Design review of a minibinder against V-set domain-containing T-cell activation inhibitor 1

The target was the Ig-like V-type domain of human V-set domain-containing T-cell activation inhibitor 1.

Target sequence: PEVNVDYNASSETLRCEAPRWFPQPTVVWASQVDQGANFSEVSNTSFELNSENVTMKVVSVLYNVTINNTYSCMIENDIAKATGDIKVT

Starting binder sequence: SNNSPAAKARRRAELEAMLRERKRYLRLYKRRLRRLRREFNAAGGSSSKIARAIARTKQQIRVTRMAIRILRRLLRELDAS

Predicted structure:
Amino acid sequence: PEVNVDYNASSETLRCEAPRWFPQPTVVWASQVDQGANFSEVSNTSFELNSENVTMKVVSVLYNVTINNTYSCMIENDIAKATGDIKVT
Amino acid sequence: SNNSPAAKARRRAELEAMLRERKRYLRLYKRRLRRLRREFNAAGGSSSKIARAIARTKQQIRVTRMAIRILRRLLRELDAS
């Protein structure tokens, strides 16, 4: 499954997007620098049900992103697992 | 055109397949919720791990019910066109 991750330097955020998910997945962020850190309190994940194909678009935003770090957006449900990676420079 | 009887038949079959699939998920999640509630009570009602699993399962049920409502509406619209 396709996972797209974008960095916004002005807001210091990462945005992770993935279309066509069903059932509703979970999203977990991870960092190479802060391995084991729990990013749930500095992230916001939302799901938008597409009425045309009855699947969800997953959007997750991670706040307080630091440069010189590699982040992963890991998306998973009972059926599928996908990861998007980005190095912030 | 996309309004041909053949195109409508293909679309109807797709929507019906999606609807059957979503109804199956709904049944599975309802069973999972009942099992989790029993496990939660058996563990003394204070397990945060089980409580989070219950919350996630309730959310799946809500989303799946919404998906079923949308599919039924799309089928009605297709039959009316």

All structures and binding effects described here were predicted by computation, not measured in a laboratory.

The first step combined Q59S, I70L and L74K in the binder's second helix and left predicted affinity about the same. S59 kept the hydrogen bond to target Q24, while L70 held on to target S51 but traded L49 for V54. L74 had only grazed the target, whereas K74 hydrogen-bonded to the backbone of target S51 and lay against E52 and V54. Binder M18 also gained target V54, and binder M66 lost target L49. Gains and losses may have cancelled, and the starting design remained the running best.

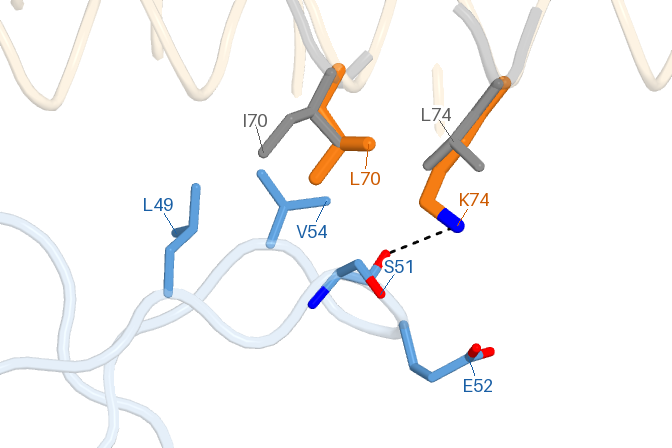
I70L and L74K near target L49, S51, E52 and V54, with old side chains in gray, new ones in orange and target residues in blue. Here and below, any dashes link polar atoms that lie close in one sampled model; a bond that most other predictions lack is treated as absent in the text.

Y25F, in the first helix, raised predicted affinity. Both rings rested against target F22, P23 and I79, so the contacts alone did not explain the gain. This nonpolar patch may have favored a ring without a hydroxyl, at least in this design. The mutation was carried forward.

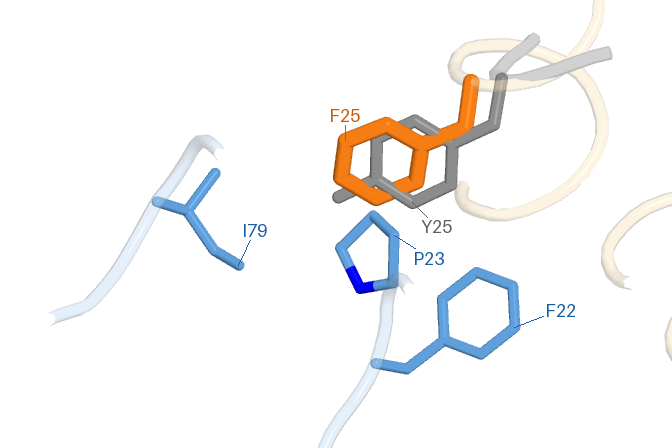
Y25F beside target F22, P23 and I79.

With R22H, also in the first helix, predicted affinity was far lower. The binder's arginine had lain against target F22 and hydrogen-bonded to the backbone of target V54, but the histidine variant could not be placed reliably. A short, mostly neutral ring was probably a poor substitute for a long side chain offering both packing surface and hydrogen-bond donors. R22 stayed.

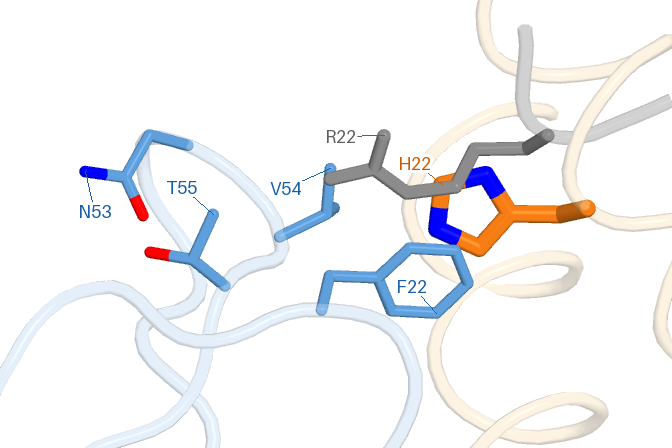
R22H with target F22, N53, V54 and T55.

Pairing R22H with F25Y also gave far lower predicted affinity than the running best. No dependable bound structure emerged to show what became of the contacts with target F22, P23, V54 and I79. Restoring tyrosine evidently did not make up for losing the arginine, and both mutations were dropped.

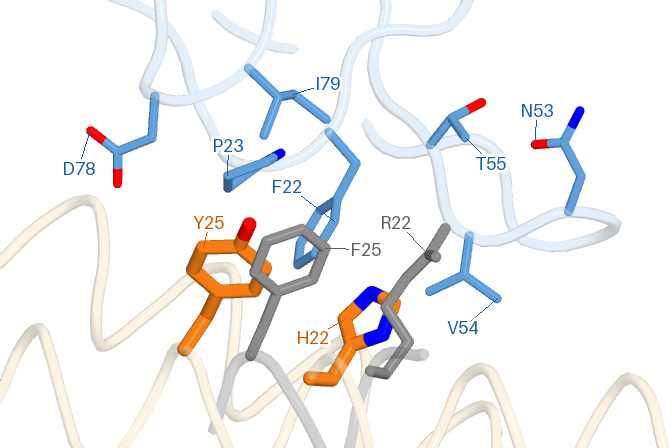
R22H and F25Y among target residues including F22, P23, V54 and I79.

The next step made F25Y, Y29Q and M66Q, and predicted affinity fell sharply. In the first helix, Y29 had touched target P23 and hydrogen-bonded to D78, whereas Q29 made no lasting contact. Binder Y25 retained only target P23, although Q66 still reached target L49. The salt bridge from binder R32 to target D78 disappeared, and binder V63 shifted from target M56 to Q24. Removing the ring at position 29 may have loosened the interface, but that mutation was not tested alone. None of the three was kept.

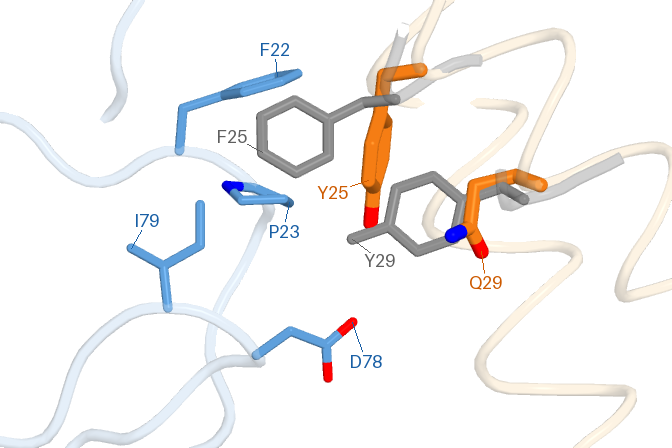
F25Y and Y29Q beside target F22, P23, D78 and I79.

Q59S and V63M, both in the second helix, gave much higher predicted affinity. Their partners did not change: S59 hydrogen-bonded to target Q24 as glutamine had, and M63 sat against target M56 as valine had. The longer, flexible methionine may have filled this hydrophobic site more fully. Q59S had already appeared in a neutral step, which hinted at V63M as the cause without isolating it. Both entered the running best.

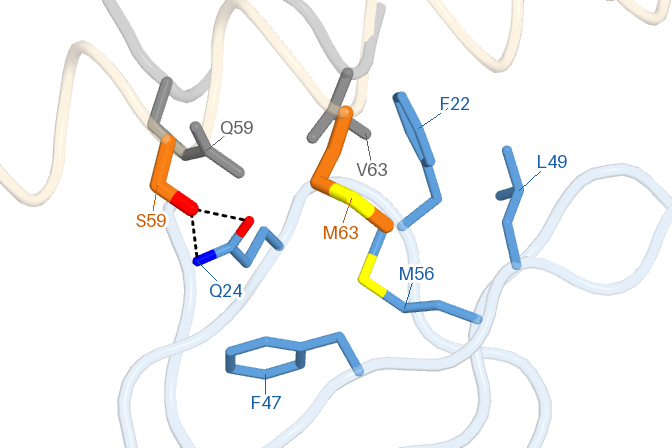
Q59S and V63M with target F22, Q24, F47, L49 and M56.

R22H, F25Y and R56E together made predicted affinity far lower. Here H22 touched target F22 and V54 and even kept the backbone hydrogen bond, while binder position 56, in the second helix, only brushed target T26 with either charge. Despite some added packing elsewhere, binder T64 and A67 lost target F22, and binder Y29 lost its bond to target D78. Histidine may have reached its partners only by shifting the helices. The running best stood.

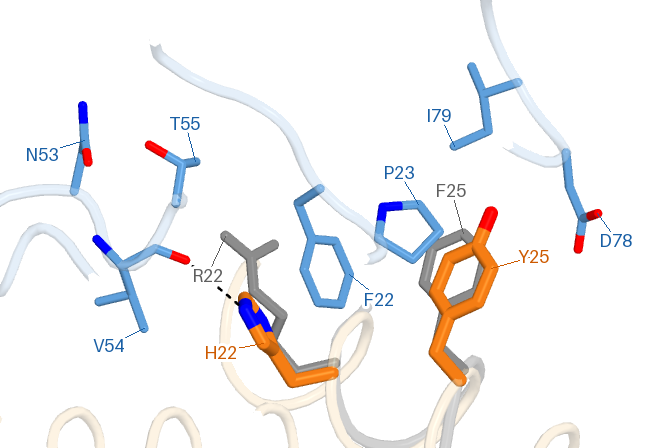
R22H and F25Y facing target residues that include F22, P23, V54 and D78.

Predicted affinity was essentially unchanged by F25Y with A67S. Y25 met target F22 and P23 just as phenylalanine had, and position 67, in the second helix, moved from target F22 to L49. Binder M63 gained target F47 and L49, while binder Y29 and R32 both lost their links to target D78. The extra packing may have offset the polar losses. The pair was not carried forward.

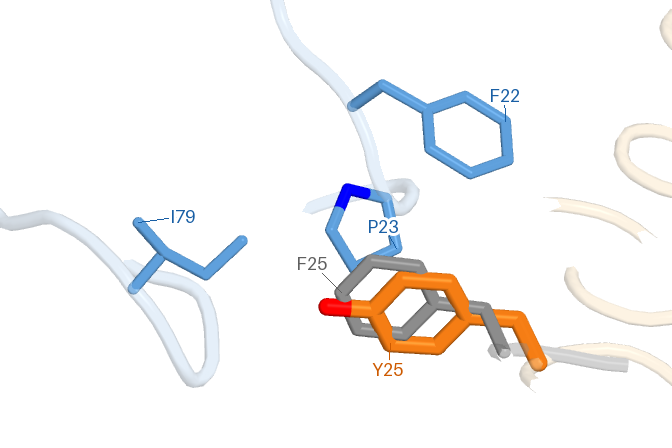
F25Y next to target F22, P23 and I79.

Combining R22H with F25Y and A67S left predicted affinity far below the running best. H22 lay against target F22 and V54 without the backbone hydrogen bond, and binder T64 lost target F22. Because the other two mutations had been neutral together, the drop pointed to R22H. Histidine had now fared badly with and without that bond, suggesting that arginine's reach or charge also mattered. The set was discarded.

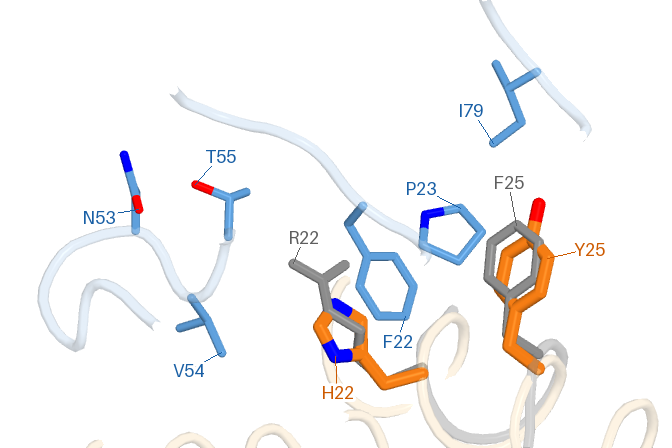
R22H and F25Y around target F22, P23, N53, V54, T55 and I79.

R32K with M63V brought a large drop in predicted affinity. R32, in the first helix, had formed the salt bridge to target D78, and M63 had contacted target M56, but the variant had no trustworthy placement. Lysine preserved the charge without arginine's broad hydrogen-bonding group, and valine undid part of an earlier favorable step. Either could have contributed, and neither was kept.

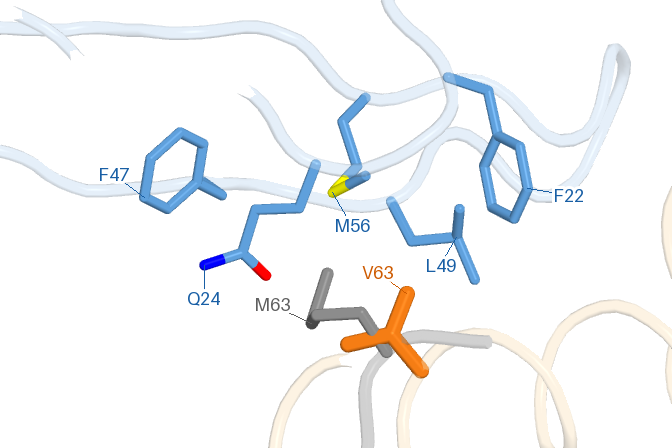
M63V with target F22, Q24, F47, L49 and M56.

After F25Y, Y29F and I70L, predicted affinity was slightly higher. Y25 retained target F22 and P23, and F29 kept target P23 while giving up the hydrogen bond to D78. L70 added target V54 to the L49 and S51 contacts of isoleucine, perhaps because leucine's branching suited that surface. Binder M66 lost its packing on target L49, and binder A67 left target F22. The small gain could not be assigned to one mutation, and all three joined the running best.

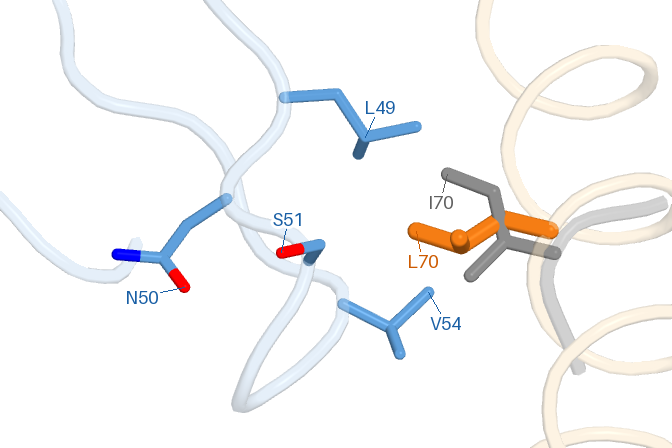
I70L beside target L49, N50, S51 and V54.

M66L and A67W lowered predicted affinity greatly. Binder M66 had scarcely reached target L49, whereas A67 had sat directly against it. The variant gave no reliable complex, so crowding by the bulky tryptophan was only a plausible explanation. The running best was retained.

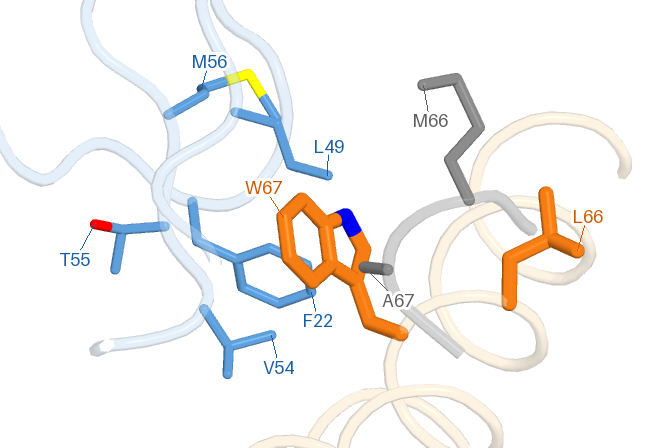
M66L and A67W near target F22, L49, V54, T55 and M56.

F29Y alone gave lower predicted affinity. Either ring contacted target P23, and the restored hydroxyl did not recover the bond to target D78. Target L49 gained binder M63 and M66 but lost binder L70. In this background phenylalanine was preferred and stayed, possibly because the hydroxyl brought a polar group to the interface without finding a target partner.

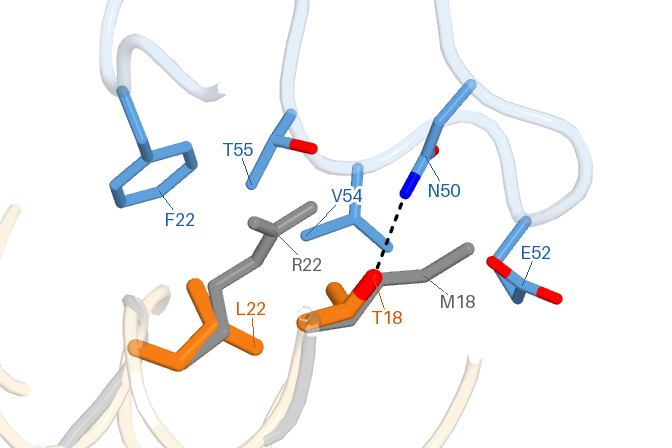
R22L and M18T near target F22, N50, E52, V54 and T55, with the old binder overlaid on the new pose.



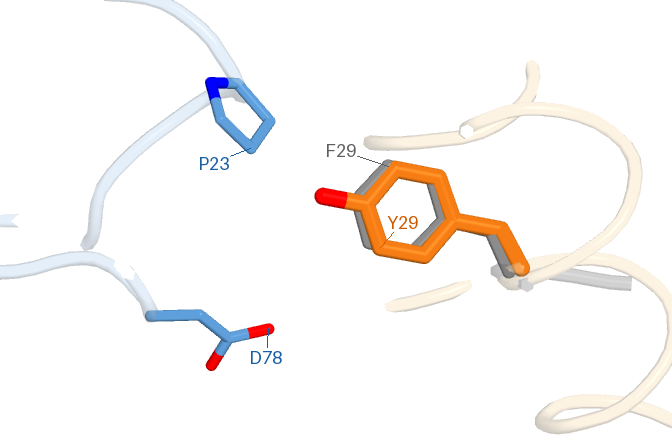
F29Y with target P23 and D78.

On its own, A67W made predicted affinity far lower. The alanine had fitted against target L49, and with tryptophan the binder had no credible bound position. This mutation was therefore enough to cause a large loss without M66L. Since serine had been tolerated in an earlier pair, position 67 probably had room only for a small side chain. A67 remained.

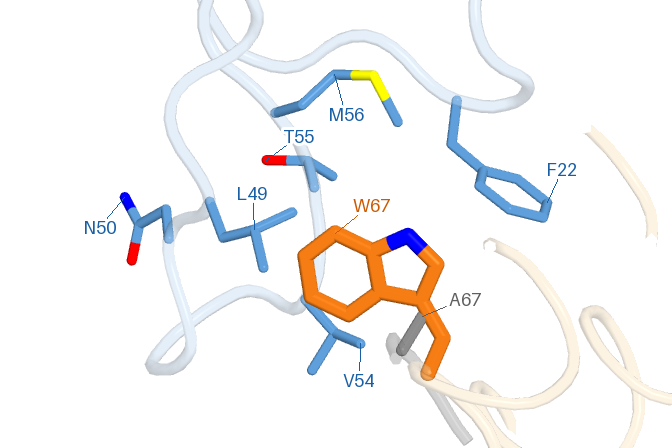
A67W among target F22, L49, N50, V54, T55 and M56.

Predicted affinity went down with R56L and L70H. Binder L56 made a fuller contact with target T26 than arginine had. H70 touched target S51 and hydrogen-bonded to its backbone, but gave up leucine's contacts with target L49 and V54, and binder A67 also lost L49. The lost hydrophobic packing probably outweighed the new contacts, though the two mutations were not separated. Neither was adopted.

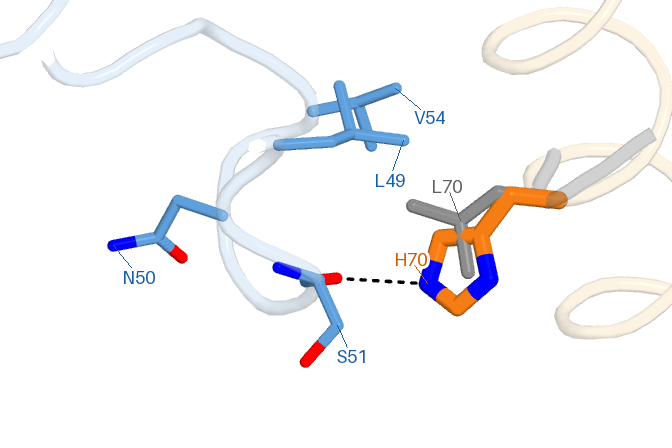
L70H beside target L49, N50, S51 and V54.

R22F with F29M resulted in far lower predicted affinity. Binder R22 had engaged target F22 and V54, and binder F29 had covered target P23, but the variant's contacts could not be established. Phenylalanine could not supply arginine's side-chain hydrogen bond, and methionine lacked a flat face to set against proline, so both may have contributed. The running best did not change.

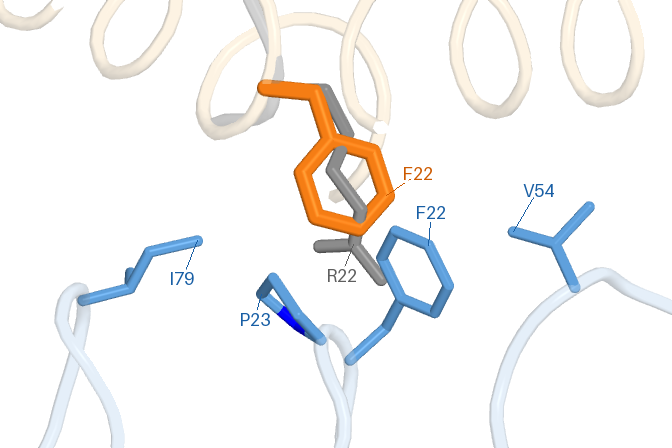
R22F near target F22, P23, V54 and I79, with the old binder superimposed on the new pose.

For Y25M, S59Q and Q60H, predicted affinity was much lower. Binder Y25 had rested on target F22 and P23, while binder S59 and Q60 had both hydrogen-bonded to target Q24, the latter to its backbone. No convincing bound arrangement was found for the variant. Disturbing both helices at once may have been too costly, but the individual effects were unresolved, and the mutations were dropped.

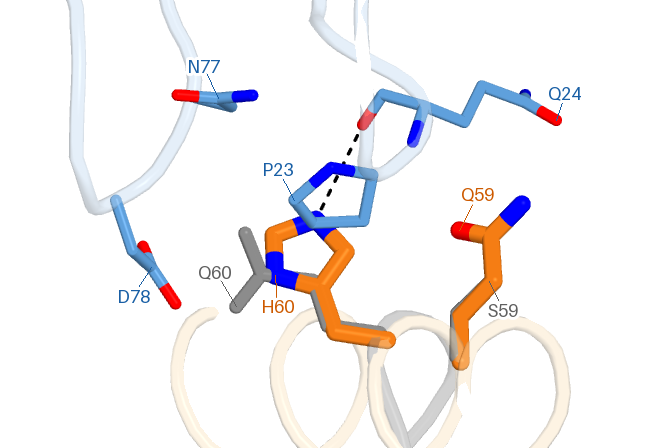
S59Q and Q60H near target P23, Q24, N77 and D78, with the old binder laid over the new pose.

The best design overall came from the step that made F25Y, Y29F and I70L. It differed from the start by Y29F, Q59S, V63M and I70L, position 25 having returned to tyrosine. Its predicted affinity was far higher than that of the starting design, and its interface was modelled with confidence.

Final binder sequence: SNNSPAAKARRRAELEAMLRERKRYLRLFKRRLRRLRREFNAAGGSSSKIARAIARTKSQIRMTRMAIRLLRRLLRELDAS

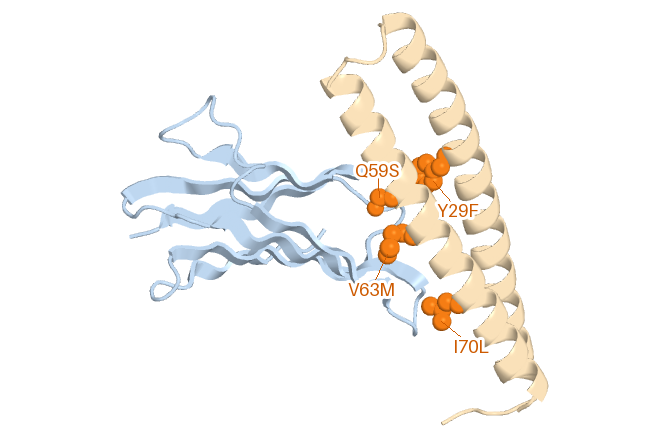
The whole final complex, with the target in pale blue, the binder in pale orange and side chains that differ from the start as orange spheres.

On the binder's first helix, the predictions favored arginine at position 22, lying against target F22 and bonding to the V54 backbone. Every variant that replaced it had far lower predicted affinity, including the discarded step just before F29Y, which made M18T, R22L and R32H, altered the partners of target F22, V54 and D78 at once, and gave no reliable complex. They also favored aromatic rings at binder positions 25 and 29 over target F22 and P23. Position 25 accepted phenylalanine or tyrosine, with phenylalanine ahead when tested alone, and position 29 preferred phenylalanine in the final background. Binder R32 paired with target D78, although one neutral variant did without that bridge.

On the second helix, the predictions favored polar S59 and Q60 at target Q24, methionine at position 63 against target M56, a small residue at position 67, and leucine at position 70 across target L49, S51 and V54. Most of these preferences rested on combined mutations. The clearest things to avoid were replacing binder R22 and adding bulk at position 67. Removing the rings at 25 and 29, or trading hydrophobic packing at 70 for a hydrogen bond, was also disfavored, with less certainty.